The starting design is an antibody Fv, with heavy (HC) and light (LC) variable domains, modelled against an RNA polymerase sigma-70 region 2 domain-containing protein from Bacillaceae.

Starting design: VH: EVQLVESGGGLVQPDGSLRLSCAVSGYSINSRYLHNWIRQTPGKGLEWVASVNGVGSAAYNPSVKGRITISRDGSKNTFYLQMNSLRAEDTAVYYCAKDLNTPDGYGFDVWGQGTLVTVSS VL: DIQLTQSPSSLSASVGDRVTITCRASKSVSDDFASDLNWYQQKPGRAPKLLIYAASTLQSGVPSRFSGSGSGTHFTLTISSLQPEDFATYYCQQDLRPPYTFGQGTKVEIK

Target: MQFEQLATQYTPMIHRIMNKLHIYKNKEDYHQIGLIALWEAHTKFDSAKGAFPPYAYSYIQGRILNALTKDAAFSDKPS

This is the structural model for those sequences.
Amino acid sequence: MQFEQLATQYTPMIHRIMNKLHIYKNKEDYHQIGLIALWEAHTKFDSAKGAFPPYAYSYIQGRILNALTKDAAFSDKPS
Amino acid sequence: EVQLVESGGGLVQPDGSLRLSCAVSGYSINSRYLHNWIRQTPGKGLEWVASVNGVGSAAYNPSVKGRITISRDGSKNTFYLQMNSLRAEDTAVYYCAKDLNTPDGYGFDVWGQGTLVTVSS
Amino acid sequence: DIQLTQSPSSLSASVGDRVTITCRASKSVSDDFASDLNWYQQKPGRAPKLLIYAASTLQSGVPSRFSGSGSGTHFTLTISSLQPEDFATYYCQQDLRPPYTFGQGTKVEIK
């Protein structure tokens, strides 16, 4: 599957993750992080071990959470 | 066993302040779950108040924005609702809850027992 | 904001009856991936209990007589054979986007 098709198909998943993590500012940056994570998930996926959608979800969510943690570290103390 | 327990409810004067606590056991609040406050009155029914994620980012119902703050303390595995400038309309049973974090969807799968906040008269 | 309106507001039914409750959203709560519509049961003096999430997925431990269906703006909760313990108020709820909102509730009375 070409990455353009993959990105179109999974953009709603990236948006769902961003919304659930309360990402309402700097959305373009986090969306880009989600797209990179989607590509990495696609390249690492092993179909013998399960289905891609739940794998991609966990991978993308983990990468976006890591980015949120980094952004929180540049402001005040974590709450 | 996953458990959420509210505390800190009670009677409070108008314009007063109150802090509710939700003690979590069975998992870490530093997880990927959302942690929520939902309140209930006979007139308005169930109303979502606020959520906080595992890194401290929060969202609020516009009806309470500016007066209510959700926060968490990972070292105590507890999250909080700080309520200021309280009004009669804030009288409700307040529940804490966590979301169901699955690839298929979400929902508030574990709730506390509720704590009553009464803004006097 | 996405408003949810349930029908009916209350109903009376006998044990064994099939009961259907409708939830209508003012805007779609579905996207290309899922429907963010949940159903809860609440008994007097108790916190709500999750029955159905993602419109149709049955929560673990919930009896199979409960089912959910629908998409977009129209959803239903069905109890295929009403039991005495199903006397409760039922709420739909959307979690697509904040503010997350609940329907006004449907009270089911068993007679």

Numbering is sequential along each chain, not by an antibody scheme. All structures and binding effects here are model predictions, and experiments might show otherwise.

The Fv sits across the target's helices and the loop carrying H22. LC D31 and D36 form salt bridges with target R16, LC D95 pairs with target K20, and LC F33 lies against target Y10 and M13. HC L34, S51 and A59 gather around target H22, while HC N53 hydrogen-bonds to the backbone of target L21. HC N101, P103 and Y106 meet target Y57, HC R32 touches target Q61, and HC V55 rests on target L68.

## Round 1: HC L34F

With HC L34F, this binder is predicted to hold the target more loosely. The leucine fits against target K20 and H22, whereas the variant cannot be placed reliably. A rigid ring may be too bulky here, though there are no new contacts to confirm it.

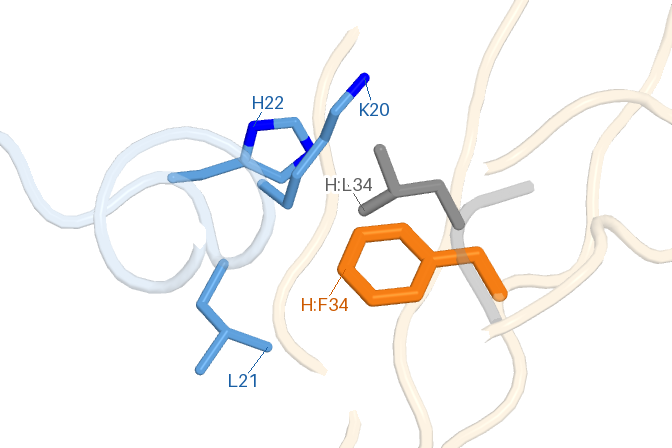
HC L34F, with the old side chain in gray, the new one in orange, and target K20, L21 and H22 in blue. The close-ups each come from a single predicted structure, whose polar contacts are dashed; the discussion ignores those that don't recur across predictions.

## Round 2: LC D95S

In predicted binding, LC D95S is neither a gain nor a loss relative to the parent sequence. The salt bridge to target K20 gives way to a backbone hydrogen bond, and HC L34 loses touch with target H22. This charge seems dispensable on its own, but the aspartate stays.

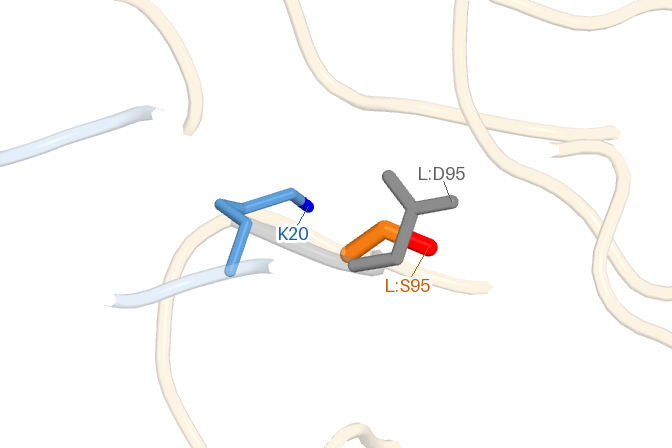
LC D95S beside target K20, with the old binder laid onto the new pose.

## Round 3: LC F33Q

LC F33Q is computed to be weaker than the parent sequence. The phenylalanine covers target Y10 and M13, and the glutamine variant has no dependable pose. A polar amide is probably a poor substitute for a ring on this hydrophobic patch.

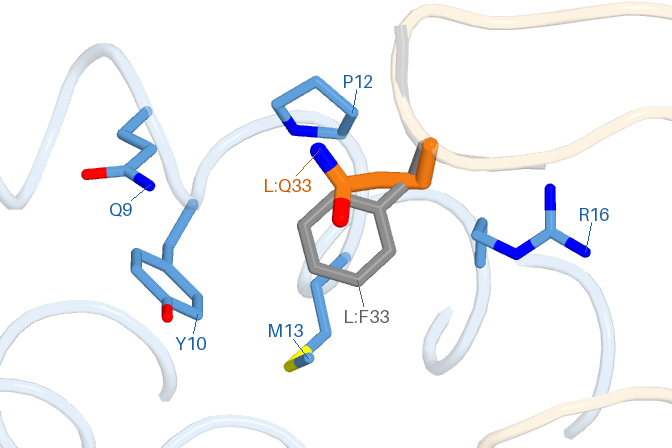
LC F33Q laid onto the earlier pose, near target Y10, P12 and M13.

## Round 4: HC S51G

In silico, HC S51G should lower affinity for the target. The serine touches target H22, and with glycine the binder's placement becomes uncertain. Removing the side chain may leave the histidine less supported or loosen the binder's backbone.

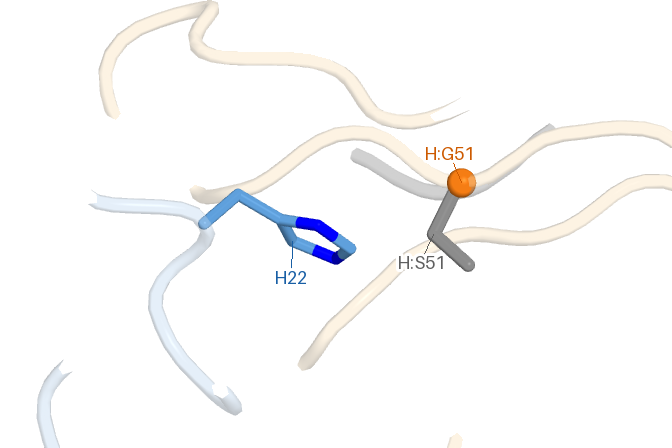
HC S51G beside target H22.

## Round 5: HC Y106W

HC Y106W would seem to leave predicted affinity higher. Like tyrosine, tryptophan lies against target K20 and hydrogen-bonds to target Y57, but it also reaches target L21 and Q61, hydrogen-bonding to the latter. Elsewhere, LC F33 picks up target P53. The larger ring plausibly covers more surface while retaining a hydrogen-bond donor. This variant becomes the parent sequence.

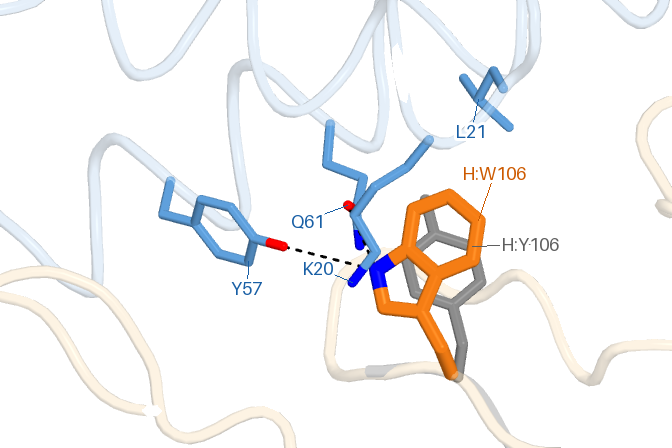
HC Y106W among target K20, L21, Y57 and Q61, with the old binder laid onto the new pose.

## Round 6: HC G54V+S57W+W106Y

In the HC G54V+S57W+W106Y variant, the modelled bond with the target is stronger than in the parent sequence. At HC 57, serine's contact with target H22 is exchanged for an indole spanning target I23, K25 and L68, whose aliphatic portions suit a broad ring. HC 54 remains marginal, grazing target L65, L68 and T69 instead of A72 and S75. The restored HC Y106 keeps target K20 and Y57 but gives up L21 and Q61.

The pose also shifts. HC N101 gains a hydrogen bond to target Q61, HC P103 moves from target S58 to P54 and Y57, HC L34 leaves target L21, and LC F33 leaves target P53. The new tryptophan is a tempting explanation, but no replacement is isolated here. All three are carried forward.

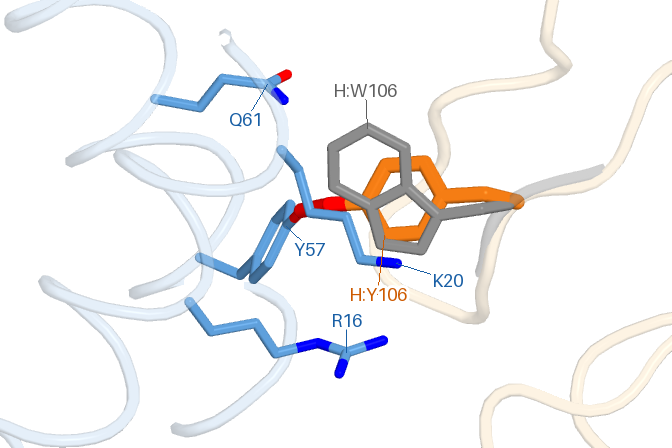
HC W106Y with target R16, K20, Y57 and Q61, the old binder laid onto the new pose.

## Round 7: HC L34A+V54F+W57Y

With HC L34A+V54F+W57Y, the binder is expected to grip the target more loosely. HC A34 still touches target H22, HC F54 settles against target L65 and L68, and HC Y57 keeps tryptophan's partners while hydrogen-bonding to target N26. Other contacts form with target H22 and Y24, but CDR-H3 loses its hydrogen bonds to target Q61 and Y57 and its contact with P54. Those losses may outweigh the gains along the loop, though blame cannot be assigned to any one replacement.

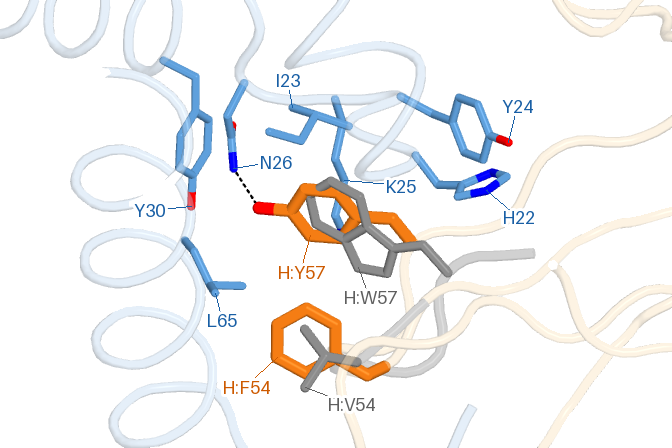
HC W57Y+V54F with target H22 through N26, Y30 and L65.

## Round 8: HC L34Y

For predicted binding, HC L34Y is a large step backward from the parent sequence. Tyrosine keeps leucine's contact with target H22 and adds L21, so the contacts alone do not explain the drop. Together with HC L34F, it suggests that this site accommodates aromatic bulk poorly.

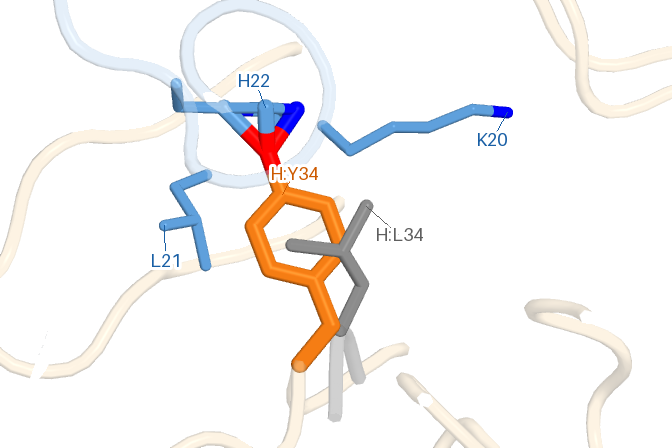
HC L34Y beside target K20, L21 and H22.

## Round 9: HC T102D

HC T102D is computed to be equivalent to the parent sequence. Both side chains only brush target Y57, and the added charge finds no partner, which may be why little changes. Threonine stays.

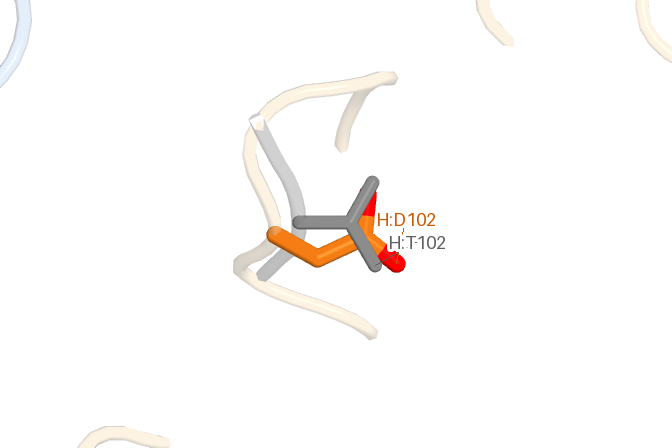
HC T102D, with no target residue near enough to draw.

## Round 10: LC F33W+D36N+Y100R

In silico, LC F33W+D36N+Y100R should reduce affinity. LC W33 spreads over target Y10, M13, R16 and P53, where phenylalanine meets P12 and M13. However, LC N36 has only a hydrogen bond to target R16 in place of salt bridges to R16 and K20, and LC D95 loses its bridge to target K20 too. LC R100 makes no lasting contact where tyrosine skims target H22. Removing an acid and adding a base near this positive patch is a likely cost, though the replacements are not tested separately.

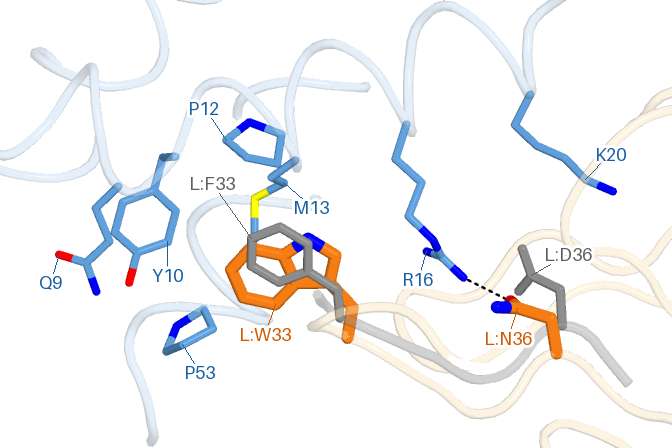
LC F33W+D36N with target Y10, M13, R16, K20 and P53.

## Round 11: HC W57Y

HC W57Y appears to leave predicted affinity where it was. Tyrosine retains target K25 and L68 and trades I23 for H22 and Y24, while HC N53 stops leaning on target H22. Either ring seems adequate, so the loss in round 7 probably involves the other replacements. Tryptophan stays.

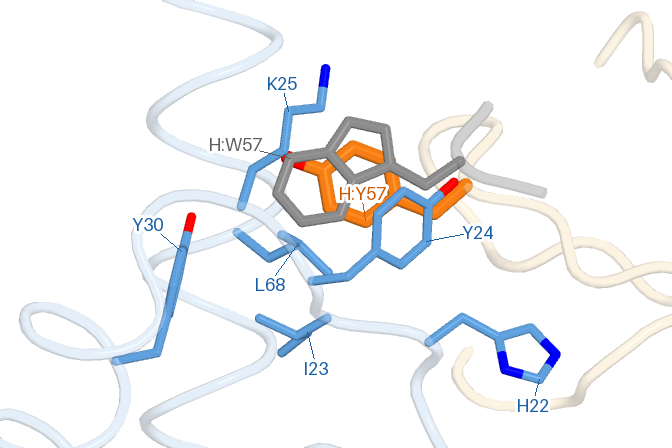
HC W57Y with target H22 through K25, Y30 and L68.

## Round 12: HC R32F

In the HC R32F variant, modelled binding is weaker than in the parent sequence. Both residues rest against target L65, and HC N53 gains a hydrogen bond to the backbone of target H22, so the contacts offer no clear cause. The position may prefer a flexible, charged side chain.

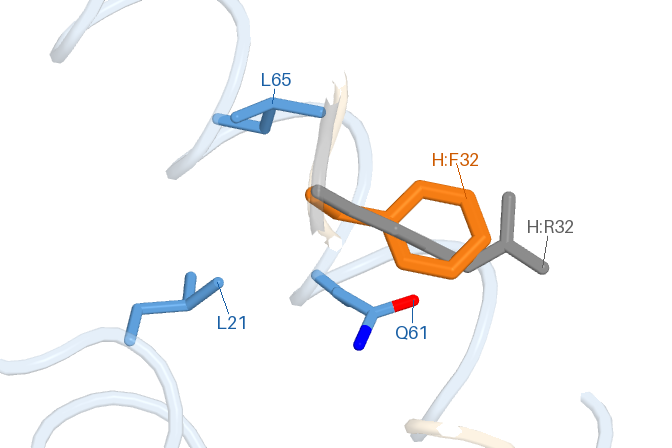
HC R32F near target L21, Q61 and L65.

## Round 13: HC V54W

With HC V54W, the binder is predicted to hold the target far more loosely. Valine hardly reaches the target, whereas tryptophan presses against target L21, L65 and L68 and hydrogen-bonds to T69. HC A59 gains target Y24, while HC N53 loses its packing against target H22. The added contacts may conceal crowding, which would also fit the HC V54F result within round 7.

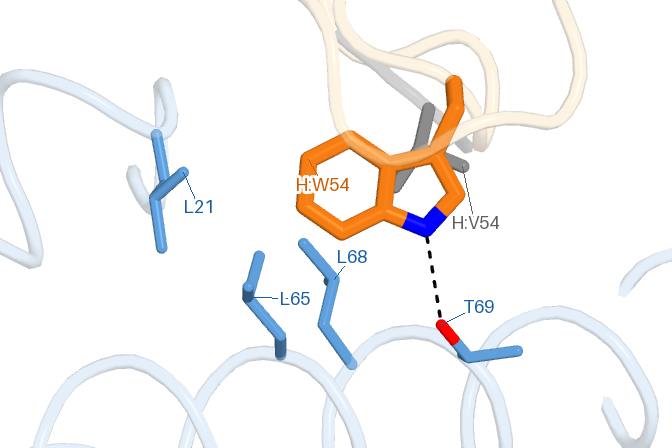
HC V54W among target L21, L65, L68 and T69.

## Round 14: HC P103S

In terms of computed binding, HC P103S neither gains nor loses ground against the parent sequence. Serine keeps proline's contact with target Y57 but drops P54, suggesting that the latter contributes little. Proline stays.

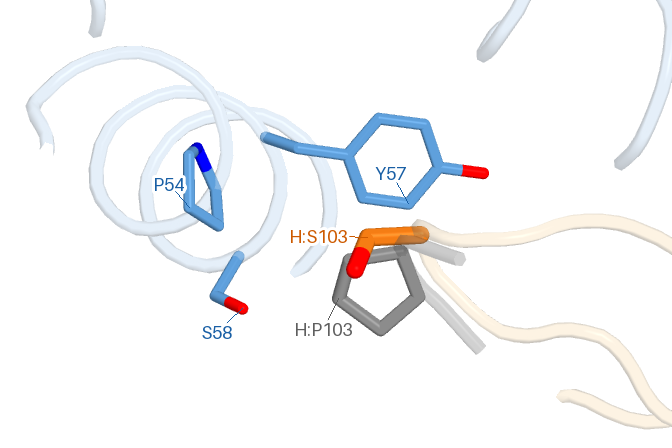
HC P103S beside target P54, Y57 and S58.

## Round 15: LC A34P

Against the parent sequence, LC A34P is predicted to be weaker. Alanine just grazes target R16, and proline has no stable target contact. Proline may distort the loop that presents LC D31, F33 and D36.

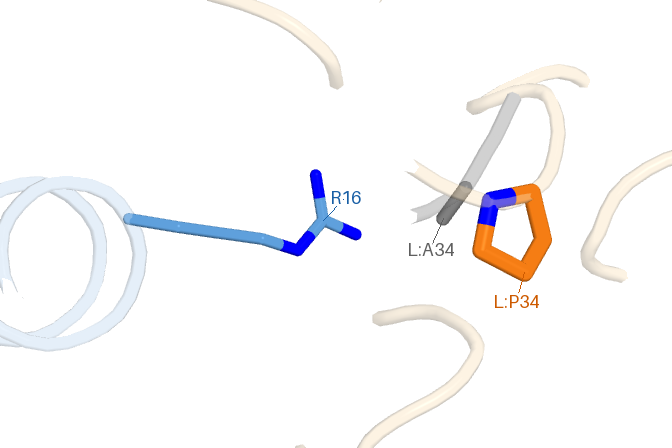
LC A34P near target R16.

## Round 16: HC R32K

In silico, HC R32K should raise affinity for the target. Arginine lies against target L65, while lysine only skims target L21, Q61 and L65, so the contacts do not account for the gain. Given HC R32F, a slimmer side chain that keeps the positive charge may fit more easily. The replacement is kept.

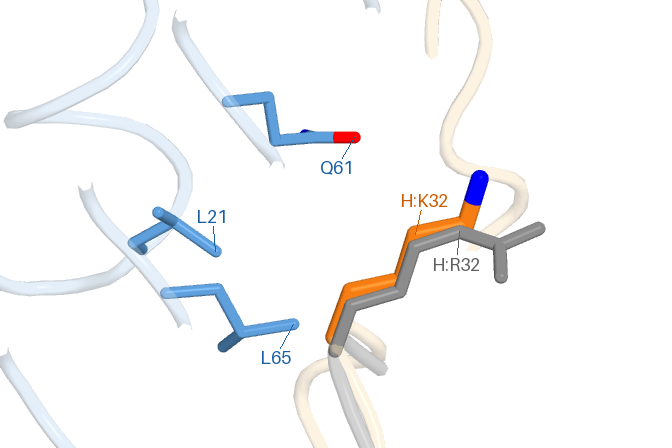
HC R32K near target L21, Q61 and L65.

## The resulting design and what the target favors

The best design is the starting Fv with HC R32K+G54V+S57W. It is predicted to bind far better than the start, with moderate confidence in the modelled interface.

Final sequence: VH: EVQLVESGGGLVQPDGSLRLSCAVSGYSINSKYLHNWIRQTPGKGLEWVASVNVVGWAAYNPSVKGRITISRDGSKNTFYLQMNSLRAEDTAVYYCAKDLNTPDGYGFDVWGQGTLVTVSS VL: DIQLTQSPSSLSASVGDRVTITCRASKSVSDDFASDLNWYQQKPGRAPKLLIYAASTLQSGVPSRFSGSGSGTHFTLTISSLQPEDFATYYCQQDLRPPYTFGQGTKVEIK

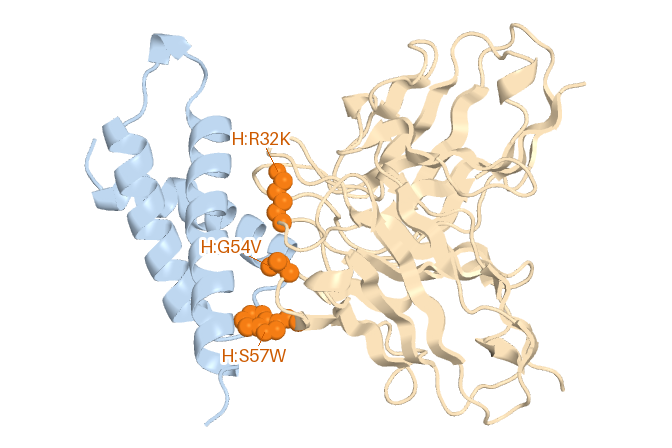
The whole final complex, with the target pale blue, the binder pale orange and HC R32K+G54V+S57W as orange spheres.

The predictions favor acidic residues facing target R16 and K20, supplied by LC D31, D36 and D95, although the last tolerates serine. They favor a hydrophobic ring at LC 33 over target P12 and M13. Around target H22, the preferred arrangement keeps HC L34 and S51, with HC N53 bonding to the target backbone. Tryptophan or tyrosine suits HC 57 against target K25 and L68, alongside valines at HC 54 and 55 near target T69.

At target Y57 and Q61, the favored designs keep hydrogen bonds from HC N101 and a tyrosine or tryptophan at HC 106. Lysine is the best residue tried at HC 32, while HC 102 and 103 show some freedom. The predictions argue against aromatics at HC 32, 34 and 54, glycine at HC 51, glutamine at LC 33, proline at LC 34 and, less certainly, a more positive LC surface. Extra contacts from a larger side chain are not in themselves a sign of better predicted binding.